Designing a nanobody against a bacterial YCII-related domain-containing protein

Target sequence: MFIIDLKYIVPLEQLDEHMAAHVKYLDKYYKADVFIMSGRKVPRTGGIILAQADSKEILEKIIADDPFHQHKLAKFTITEFIASQSHPDLKGLIR

Starting nanobody sequence: EVQLVESGGGLVQAGGSLRLSCVASGIIIESRLLAWYRQPPGNERDWVATIYKSSIDYADSVKGRFTVSRDNAKNTLYLQMNSLEPEDTATYYCWDLDLNIWGQGTLVTVSS

Predicted starting complex, target first:
Amino acid sequence: MFIIDLKYIVPLEQLDEHMAAHVKYLDKYYKADVFIMSGRKVPRTGGIILAQADSKEILEKIIADDPFHQHKLAKFTITEFIASQSHPDLKGLIR
Amino acid sequence: EVQLVESGGGLVQAGGSLRLSCVASGIIIESRLLAWYRQPPGNERDWVATIYKSSIDYADSVKGRFTVSRDNAKNTLYLQMNSLEPEDTATYYCWDLDLNIWGQGTLVTVSS
């Protein structure tokens, strides 16, 4: 399991120009069962994505497909963890 | 309190057109990150389109047939659906991404 932390490194107006493409990108990887959950930080300084992938290396290729990465709008940090405990409603989604 | 209310669904023949509306209250729609989703009978919700300011994108399955727009004076989001196919049969929802608020949906049935 992985946490992808996005830190915005440009004014929000530049993120906004690519937002629809970013949402399309997120949907692609929700459909592929890679992304489990995502949202913006409060305050809006970035975003968080909860992901499952076979390796960090595979996930790095997936991140490179993000318009926010392609246009250098955010810094991406990956943290790997073992999902040893979860809410029962999430058990069917997590490996 | 923020509410989104979809309308304009109905029965339409294949090849026909329909325009859906999503009326917002408690927010100003002009500045919102908004999406259309649809849920076919017995299936999960599928993304259709997203609009944010001048940024617009569509699912490949509807690109060229569907158009998202908004009327800021009426605080309303629209989905113009042309060249409808039976596979477009679904309940259509509008969604405010940042607030995670959904409308109750409007049913579209496309008959062959």

The site on this YCII-related protein is a helical surface from D16 to K31, plus R40 on a strand and R44 in a loop. The target's nonpolar M19, A20 and V23 lie among charged residues. All structures and binding outcomes here are computed predictions, and none comes from an experiment. Substitutions are always in the binder, and numbering runs sequentially along each chain, not by an antibody scheme.

Q: Trial 1 makes L to Q at position 33 (CDR1), I to E at position 56 (CDR2) and D to R at position 98 (CDR3). The old residues respectively touch target M19, graze A20 and pair with R40. Is this a downgrade from the starting design?

A: Yes, a predicted downgrade, with no reliable binding arrangement. Placing arginine near target R40 may cause repulsion, though its effect is not isolated.

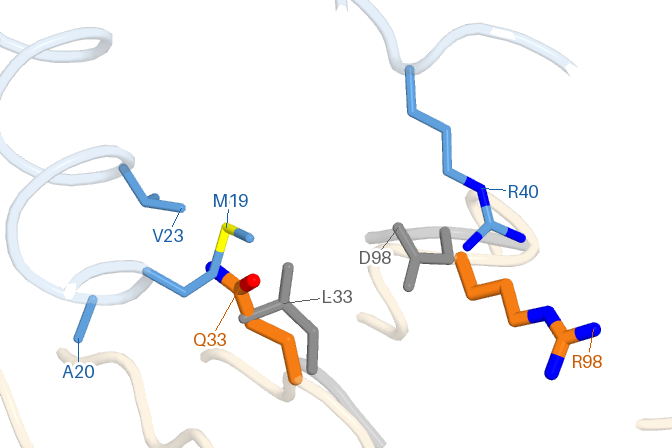
D to R at position 98 and L to Q at position 33, overlaid on the earlier pose, with old side chains gray, new ones orange and target M19, A20, V23 and R40 blue. The close-ups each come from a single predicted structure, whose polar contacts are dashed; only those that persist from model to model count as bonds in the text.

Q: Trial 2 makes Y to N at position 52, S to A at position 55 and D to E at position 98. In CDR2, Y52 hydrogen-bonds to target D16, and S55 to the backbone of target E17 and A20; D98 pairs with target R40. True or false: binding strengthens.

A: False; predicted binding weakens, and the binder's placement is uncertain. Alanine cannot make serine's side-chain hydrogen bonds, which may contribute.

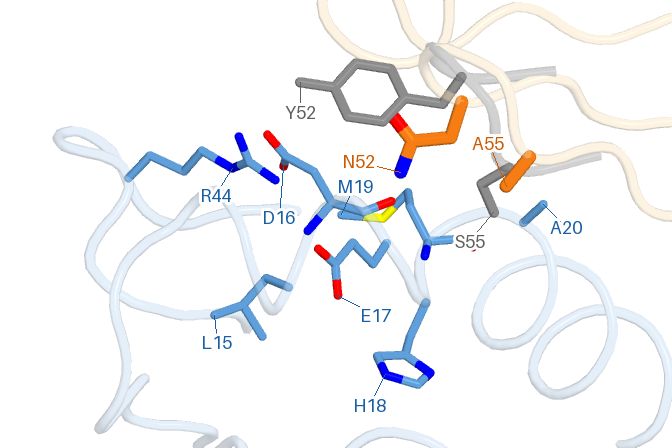
Y to N at position 52 and S to A at position 55, overlaid on the earlier pose near target D16, E17, M19 and A20.

Q: Trial 3 makes Y to F at position 52 and S to N at position 55. Y52 lies against target D16 and M19, and S55 against target E17. What happens to binding?

A: It is predicted to deteriorate. No dependable complex emerges, so contacts cannot show which substitution is responsible.

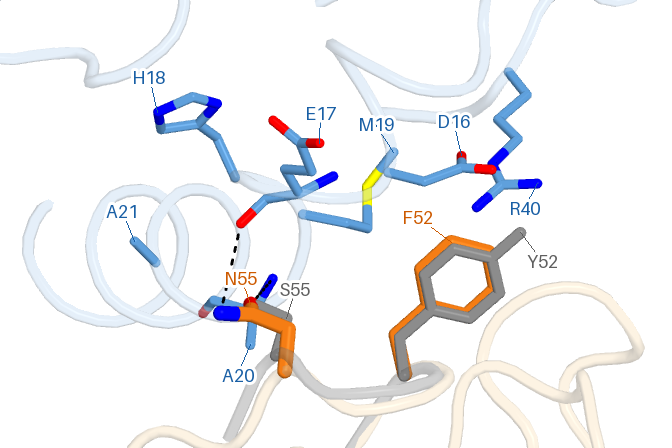
S to N at position 55 and Y to F at position 52, near target D16, E17, M19 and A20.

Q: Trial 4 makes K to R at position 53 and D to E at position 57, both in CDR2. K53 forms a salt bridge with target D16, while D57 pairs with target K24 and touches A20. Does this improve, impair or maintain binding?

A: It likely maintains predicted binding, and neither substitution is kept. E57 preserves the salt bridge and rests against target A20, A21 and K24, but R53 makes no lasting contact. Gains and losses may cancel.

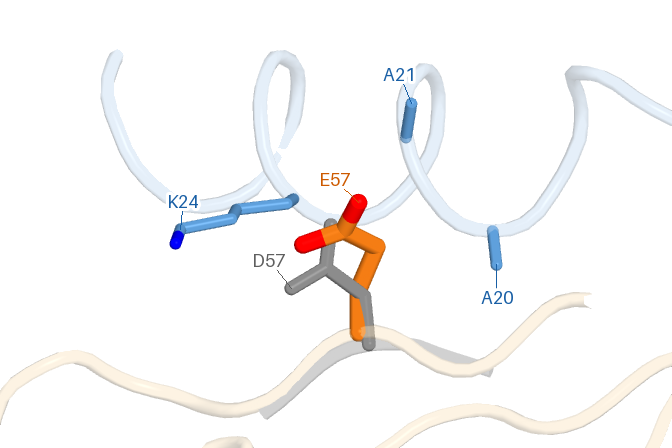
D to E at position 57, beside target A20, A21 and K24.

Q: Trial 5 makes Y to F at position 52, K to G at position 53 and D to E at position 57. The first two old residues engage target D16, and the third target K24. Should I worry about binding?

A: Yes, it is predicted to worsen, with no trustworthy placement. Removing both polar links to target D16 together may be costly.

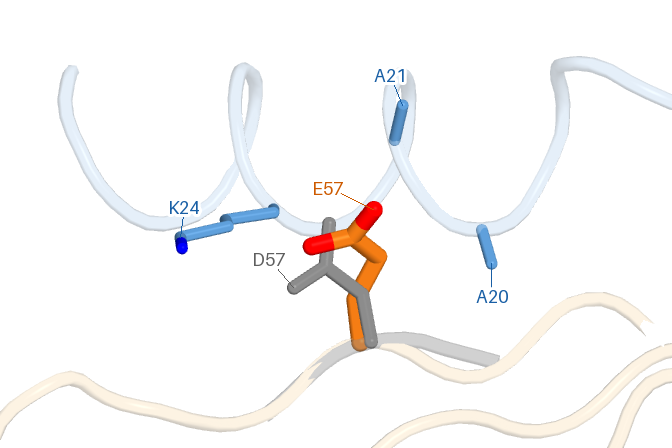
D to E at position 57, with target A20, A21 and K24.

Q: Trial 6 makes T to A at position 50, Y to Q at position 52 and K to Y at position 53. T50, in CDR2, touches target A20 and V23; the other two engage target D16. Is this a downgrade from the running best?

A: Yes, a predicted downgrade, without a convincing complex. Less nonpolar contact and a missing salt bridge are plausible causes.

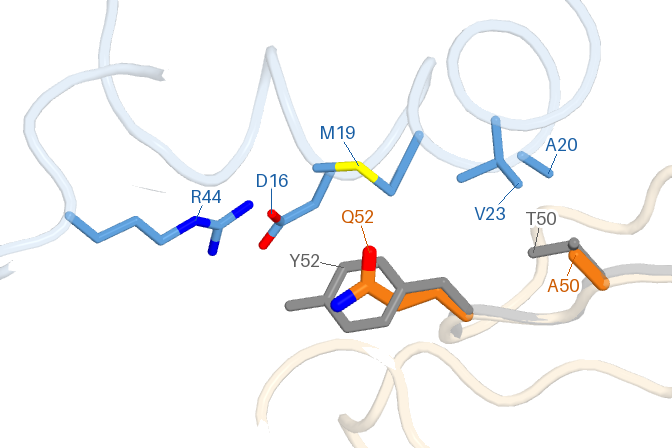
Y to Q at position 52 and T to A at position 50, overlaid on the earlier pose near target D16, M19, A20 and V23.

Q: Trial 7 makes L to F at position 33 and D to G at position 57, replacing residues that meet target M19 and K24 respectively. True or false: binding strengthens.

A: False; computed binding weakens, and the docking is unresolved. Glycine cannot form the salt bridge, and the ring may crowd target M19.

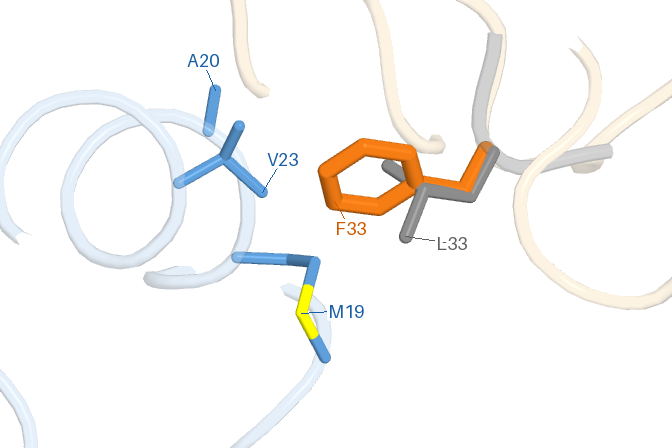
L to F at position 33, overlaid on the earlier pose near target M19, A20 and V23.

Q: Trial 8 makes T to P at position 50, S to G at position 55 and D to N at position 98. T50 and S55 contact the target helix around A20, and D98 pairs with target R40. What happens to binding?

A: It is expected to deteriorate, with no clear binding mode. Proline and glycine may disturb CDR2, while asparagine lacks the charge that complements target R40.

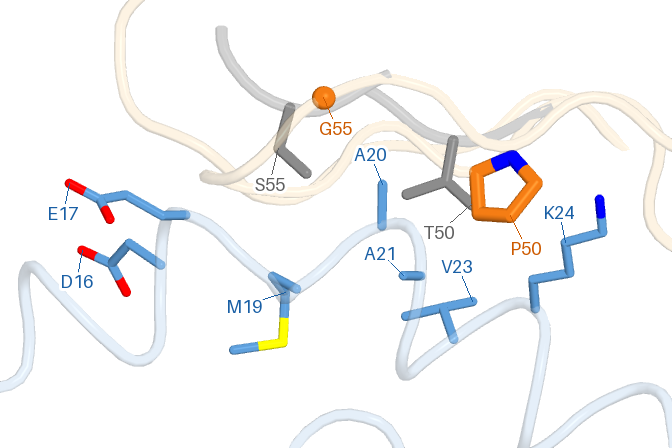
S to G at position 55 and T to P at position 50, overlaid on the earlier pose near target E17, A20 and V23.

Q: Trial 9 makes I to T at position 28 and Y to I at position 52. I28, in CDR1, has no consistent target contact; Y52 covers target D16 and M19. Estimate the effect on binding.

A: Predicted binding is impaired, and no reliable placement appears. Branched isoleucine may be a poor replacement for a flat ring.

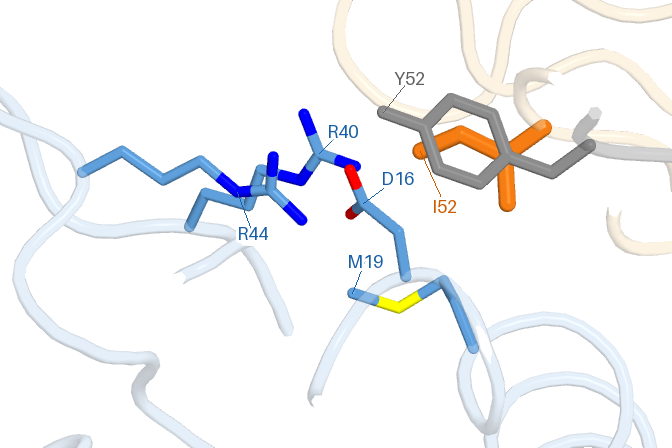
Y to I at position 52, near target D16, M19, R40 and R44.

Q: Trial 10 makes L to E at position 33 and S to L at position 55. L33 touches target M19, and S55 hydrogen-bonds to the target backbone. Should I worry about binding?

A: Yes, it is predicted to worsen, leaving the complex uncertain. A charge beside methionine and the loss of serine's hydroxyl could each hurt. The starting design remains the running best.

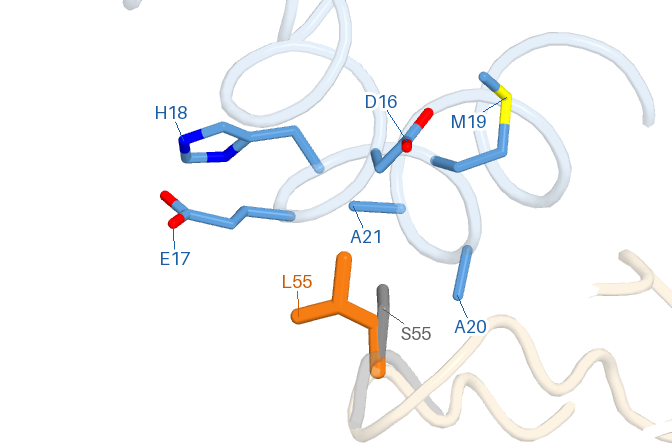
S to L at position 55, overlaid on the earlier pose near target E17 and A20.

Q: Trial 11 makes T to I at position 50, D to E at position 57 and L to F at position 97 (CDR3). T50 touches target A20 and V23, D57 target A20 and K24, and L97 target V23. Is this a downgrade from the running best?

A: No, a large predicted upgrade, and all three substitutions enter the running best. I50 additionally reaches target K24, E57 keeps its salt bridge while lying along target A20, A21 and K24, and F97 extends to target L26. In the binder framework, Y37 gains a hydrogen bond to target D27, while D60, along with Y58 in CDR2, loses its link to target K24. Fuller coverage of the helix probably explains the gain, but no substitution can be credited alone.

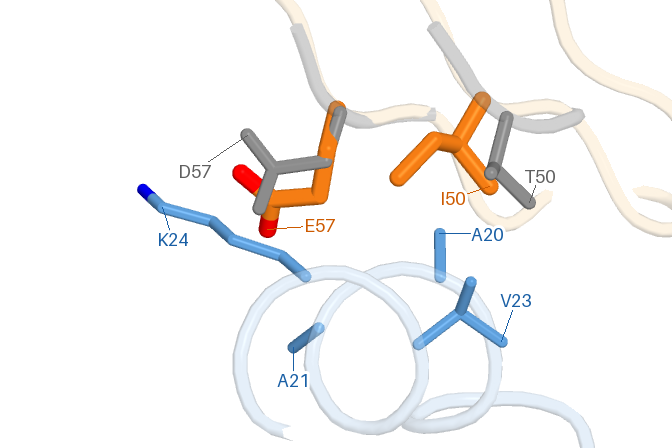
D to E at position 57 and T to I at position 50, beside target A20, A21, V23 and K24.

Q: Trial 12 makes I to V at position 50, S to V at position 55 and D to Y at position 98. I50 touches target A20, V23 and K24, S55 bonds to the target backbone, and D98 pairs with target R40. True or false: binding strengthens.

A: False; predicted binding is essentially unchanged, and the running best stays. The binder shifts, V50 loses target K24, and V55 only brushes the helix. Y98 hydrogen-bonds to target D16 and makes a backbone hydrogen bond with target R40, which may compensate.

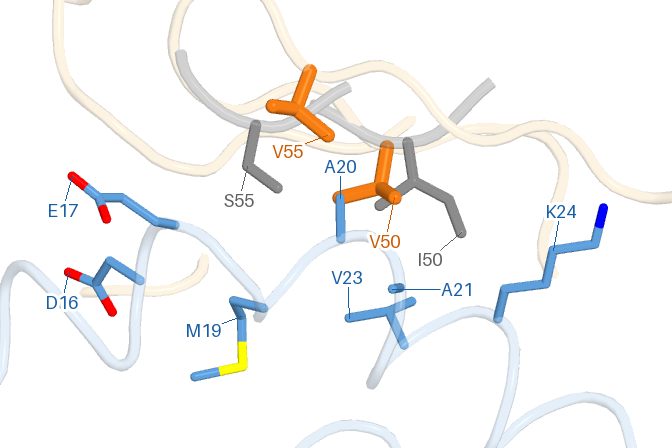
S to V at position 55 and I to V at position 50, near target E17, A20, V23 and K24.

Q: Trial 13 makes I to W at position 56, F to L at position 97 and D to R at position 98. The old residues respectively graze target A20, cover V23 and L26, and pair with R40. What happens to binding?

A: It is predicted to deteriorate sharply, with no dependable arrangement. Leucine may fall short of target L26, and arginine may repel target R40.

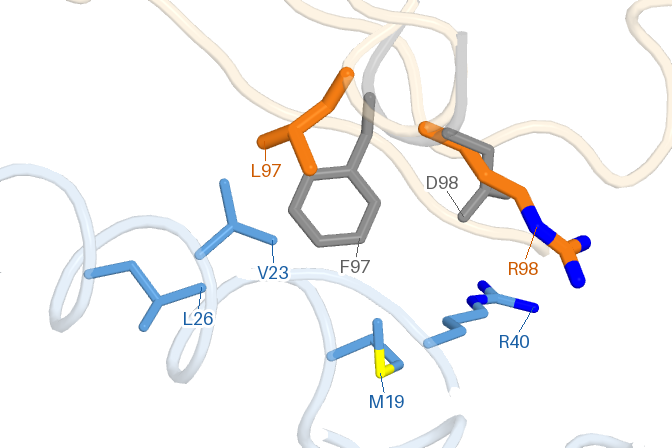
F to L at position 97 and D to R at position 98, overlaid on the earlier pose near target V23, L26 and R40.

Q: Trial 14 makes L to I at position 33 and Y to F at position 52. In the running best, L33 touches target M19 and V23, while Y52 covers target D16 and M19 and hydrogen-bonds to D16 and R44. Estimate the effect on binding.

A: Predicted binding improves, and this becomes the running best. I33 retains target M19, and F52 still covers target D16 and M19 without the hydrogen bonds. The hydroxyl seems dispensable here, but the contacts do not explain the gain. F52 also appears in the losing trials 3 and 5, so its surroundings probably matter.

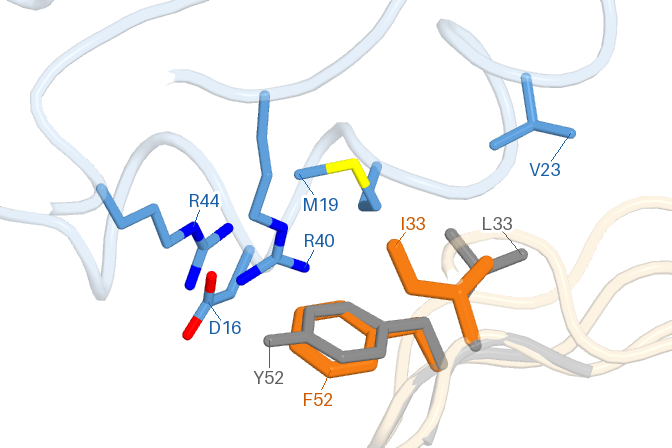
Y to F at position 52 and L to I at position 33, near target D16, M19, V23 and R44.

Q: Trial 15 makes I to Y at position 33 and E to M at position 57. I33 touches target M19, and E57 pairs with target K24. Should I worry about binding?

A: Yes, it is predicted to worsen greatly, with no credible placement. Methionine cannot form the salt bridge, and a ring at position 33 may again be too bulky.

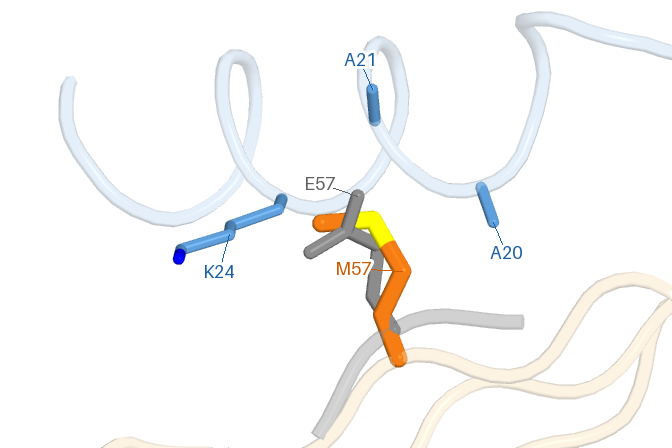
E to M at position 57, beside target A20, A21 and K24.

Q: Trial 16 makes F to Y at position 52 and E to D at position 57. F52 covers target D16 and M19, and E57 spans target A20, A21 and K24. Is this a downgrade from the running best?

A: Yes, a large predicted downgrade. Y52 regains its hydrogen bond to target D16, but D57 touches only target A20, and binder W47 loses target D27. Aspartate reaches target K24 in the starting design but may be too short in this setting.

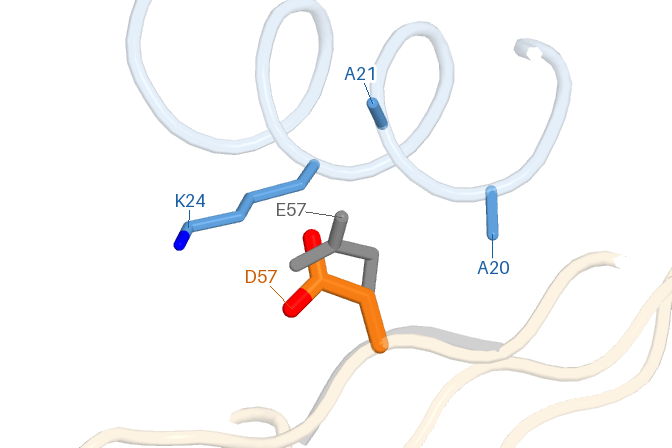
E to D at position 57, beside target A20, A21 and K24.

Q: Trial 17 makes I to F at position 50 and D to S at position 98. I50 sits against target A20, V23 and K24, and D98 pairs with target R40. True or false: binding strengthens.

A: False; modelled binding is much weaker, and the docking is uncertain. Phenylalanine may crowd the helix, and serine gives up a salt bridge.

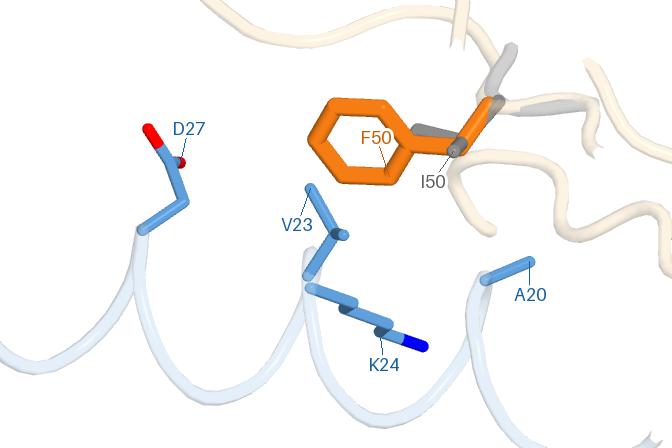
I to F at position 50, near target A20, V23, K24 and D27.

Q: Trial 18 makes I to L at position 33, I to V at position 50 and F to Y at position 52. I33 and F52 share target M19, while I50 touches target A20, V23 and K24. What happens to binding?

A: It is predicted to deteriorate greatly, with no reliable complex. Only V50 separates this variant from the trial 11 design, suggesting that isoleucine's extra carbon matters. The other substitutions in trial 12 may offset its loss there.

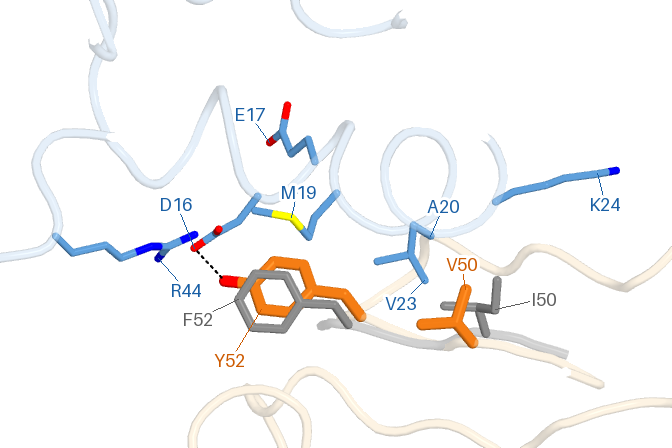
F to Y at position 52 and I to V at position 50, near target D16, M19, A20, V23 and K24.

The best design overall comes from trial 14 and carries I33, I50, F52, E57 and F97. Its predicted binding is far better than that of the starting design, with moderate confidence in the modelled interface.

Final sequence: EVQLVESGGGLVQAGGSLRLSCVASGIIIESRILAWYRQPPGNERDWVAIIFKSSIEYADSVKGRFTVSRDNAKNTLYLQMNSLEPEDTATYYCWDFDLNIWGQGTLVTVSS

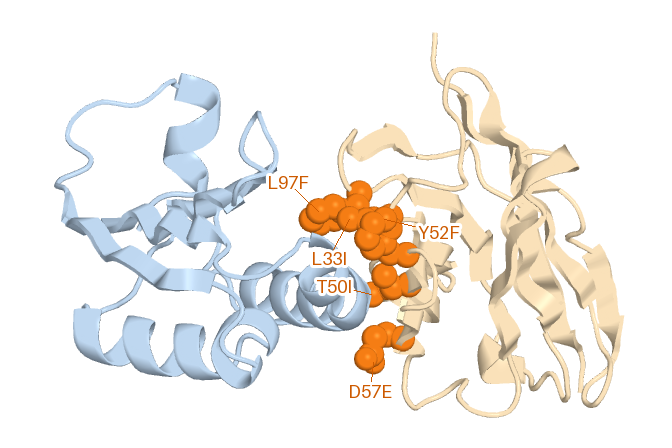
The whole final complex, with the target pale blue, the binder pale orange and side chains that differ from the start as orange spheres.

The predictions favor a fitted nonpolar surface over the target helix: binder I33 and F52 at target M19, binder I50 across target A20, V23 and K24, and binder F97 at target V23 and L26. Around it they favor complementary charges, with binder K53, E57, D46 and D98 facing target D16, K24, K31 and R40 respectively. Binder S55 hydrogen-bonds to the helix backbone, and framework Y37 and W47 meet target D27.

The predictions disfavor variants with aromatic or polar residues at binder position 33, a ring at 50, no ring at 52, no acid at 57 or arginine at 98. Shortening binder I50 or E57 also looks risky. Because the substitutions come in groups, these preferences are inferences that depend on the rest of the interface.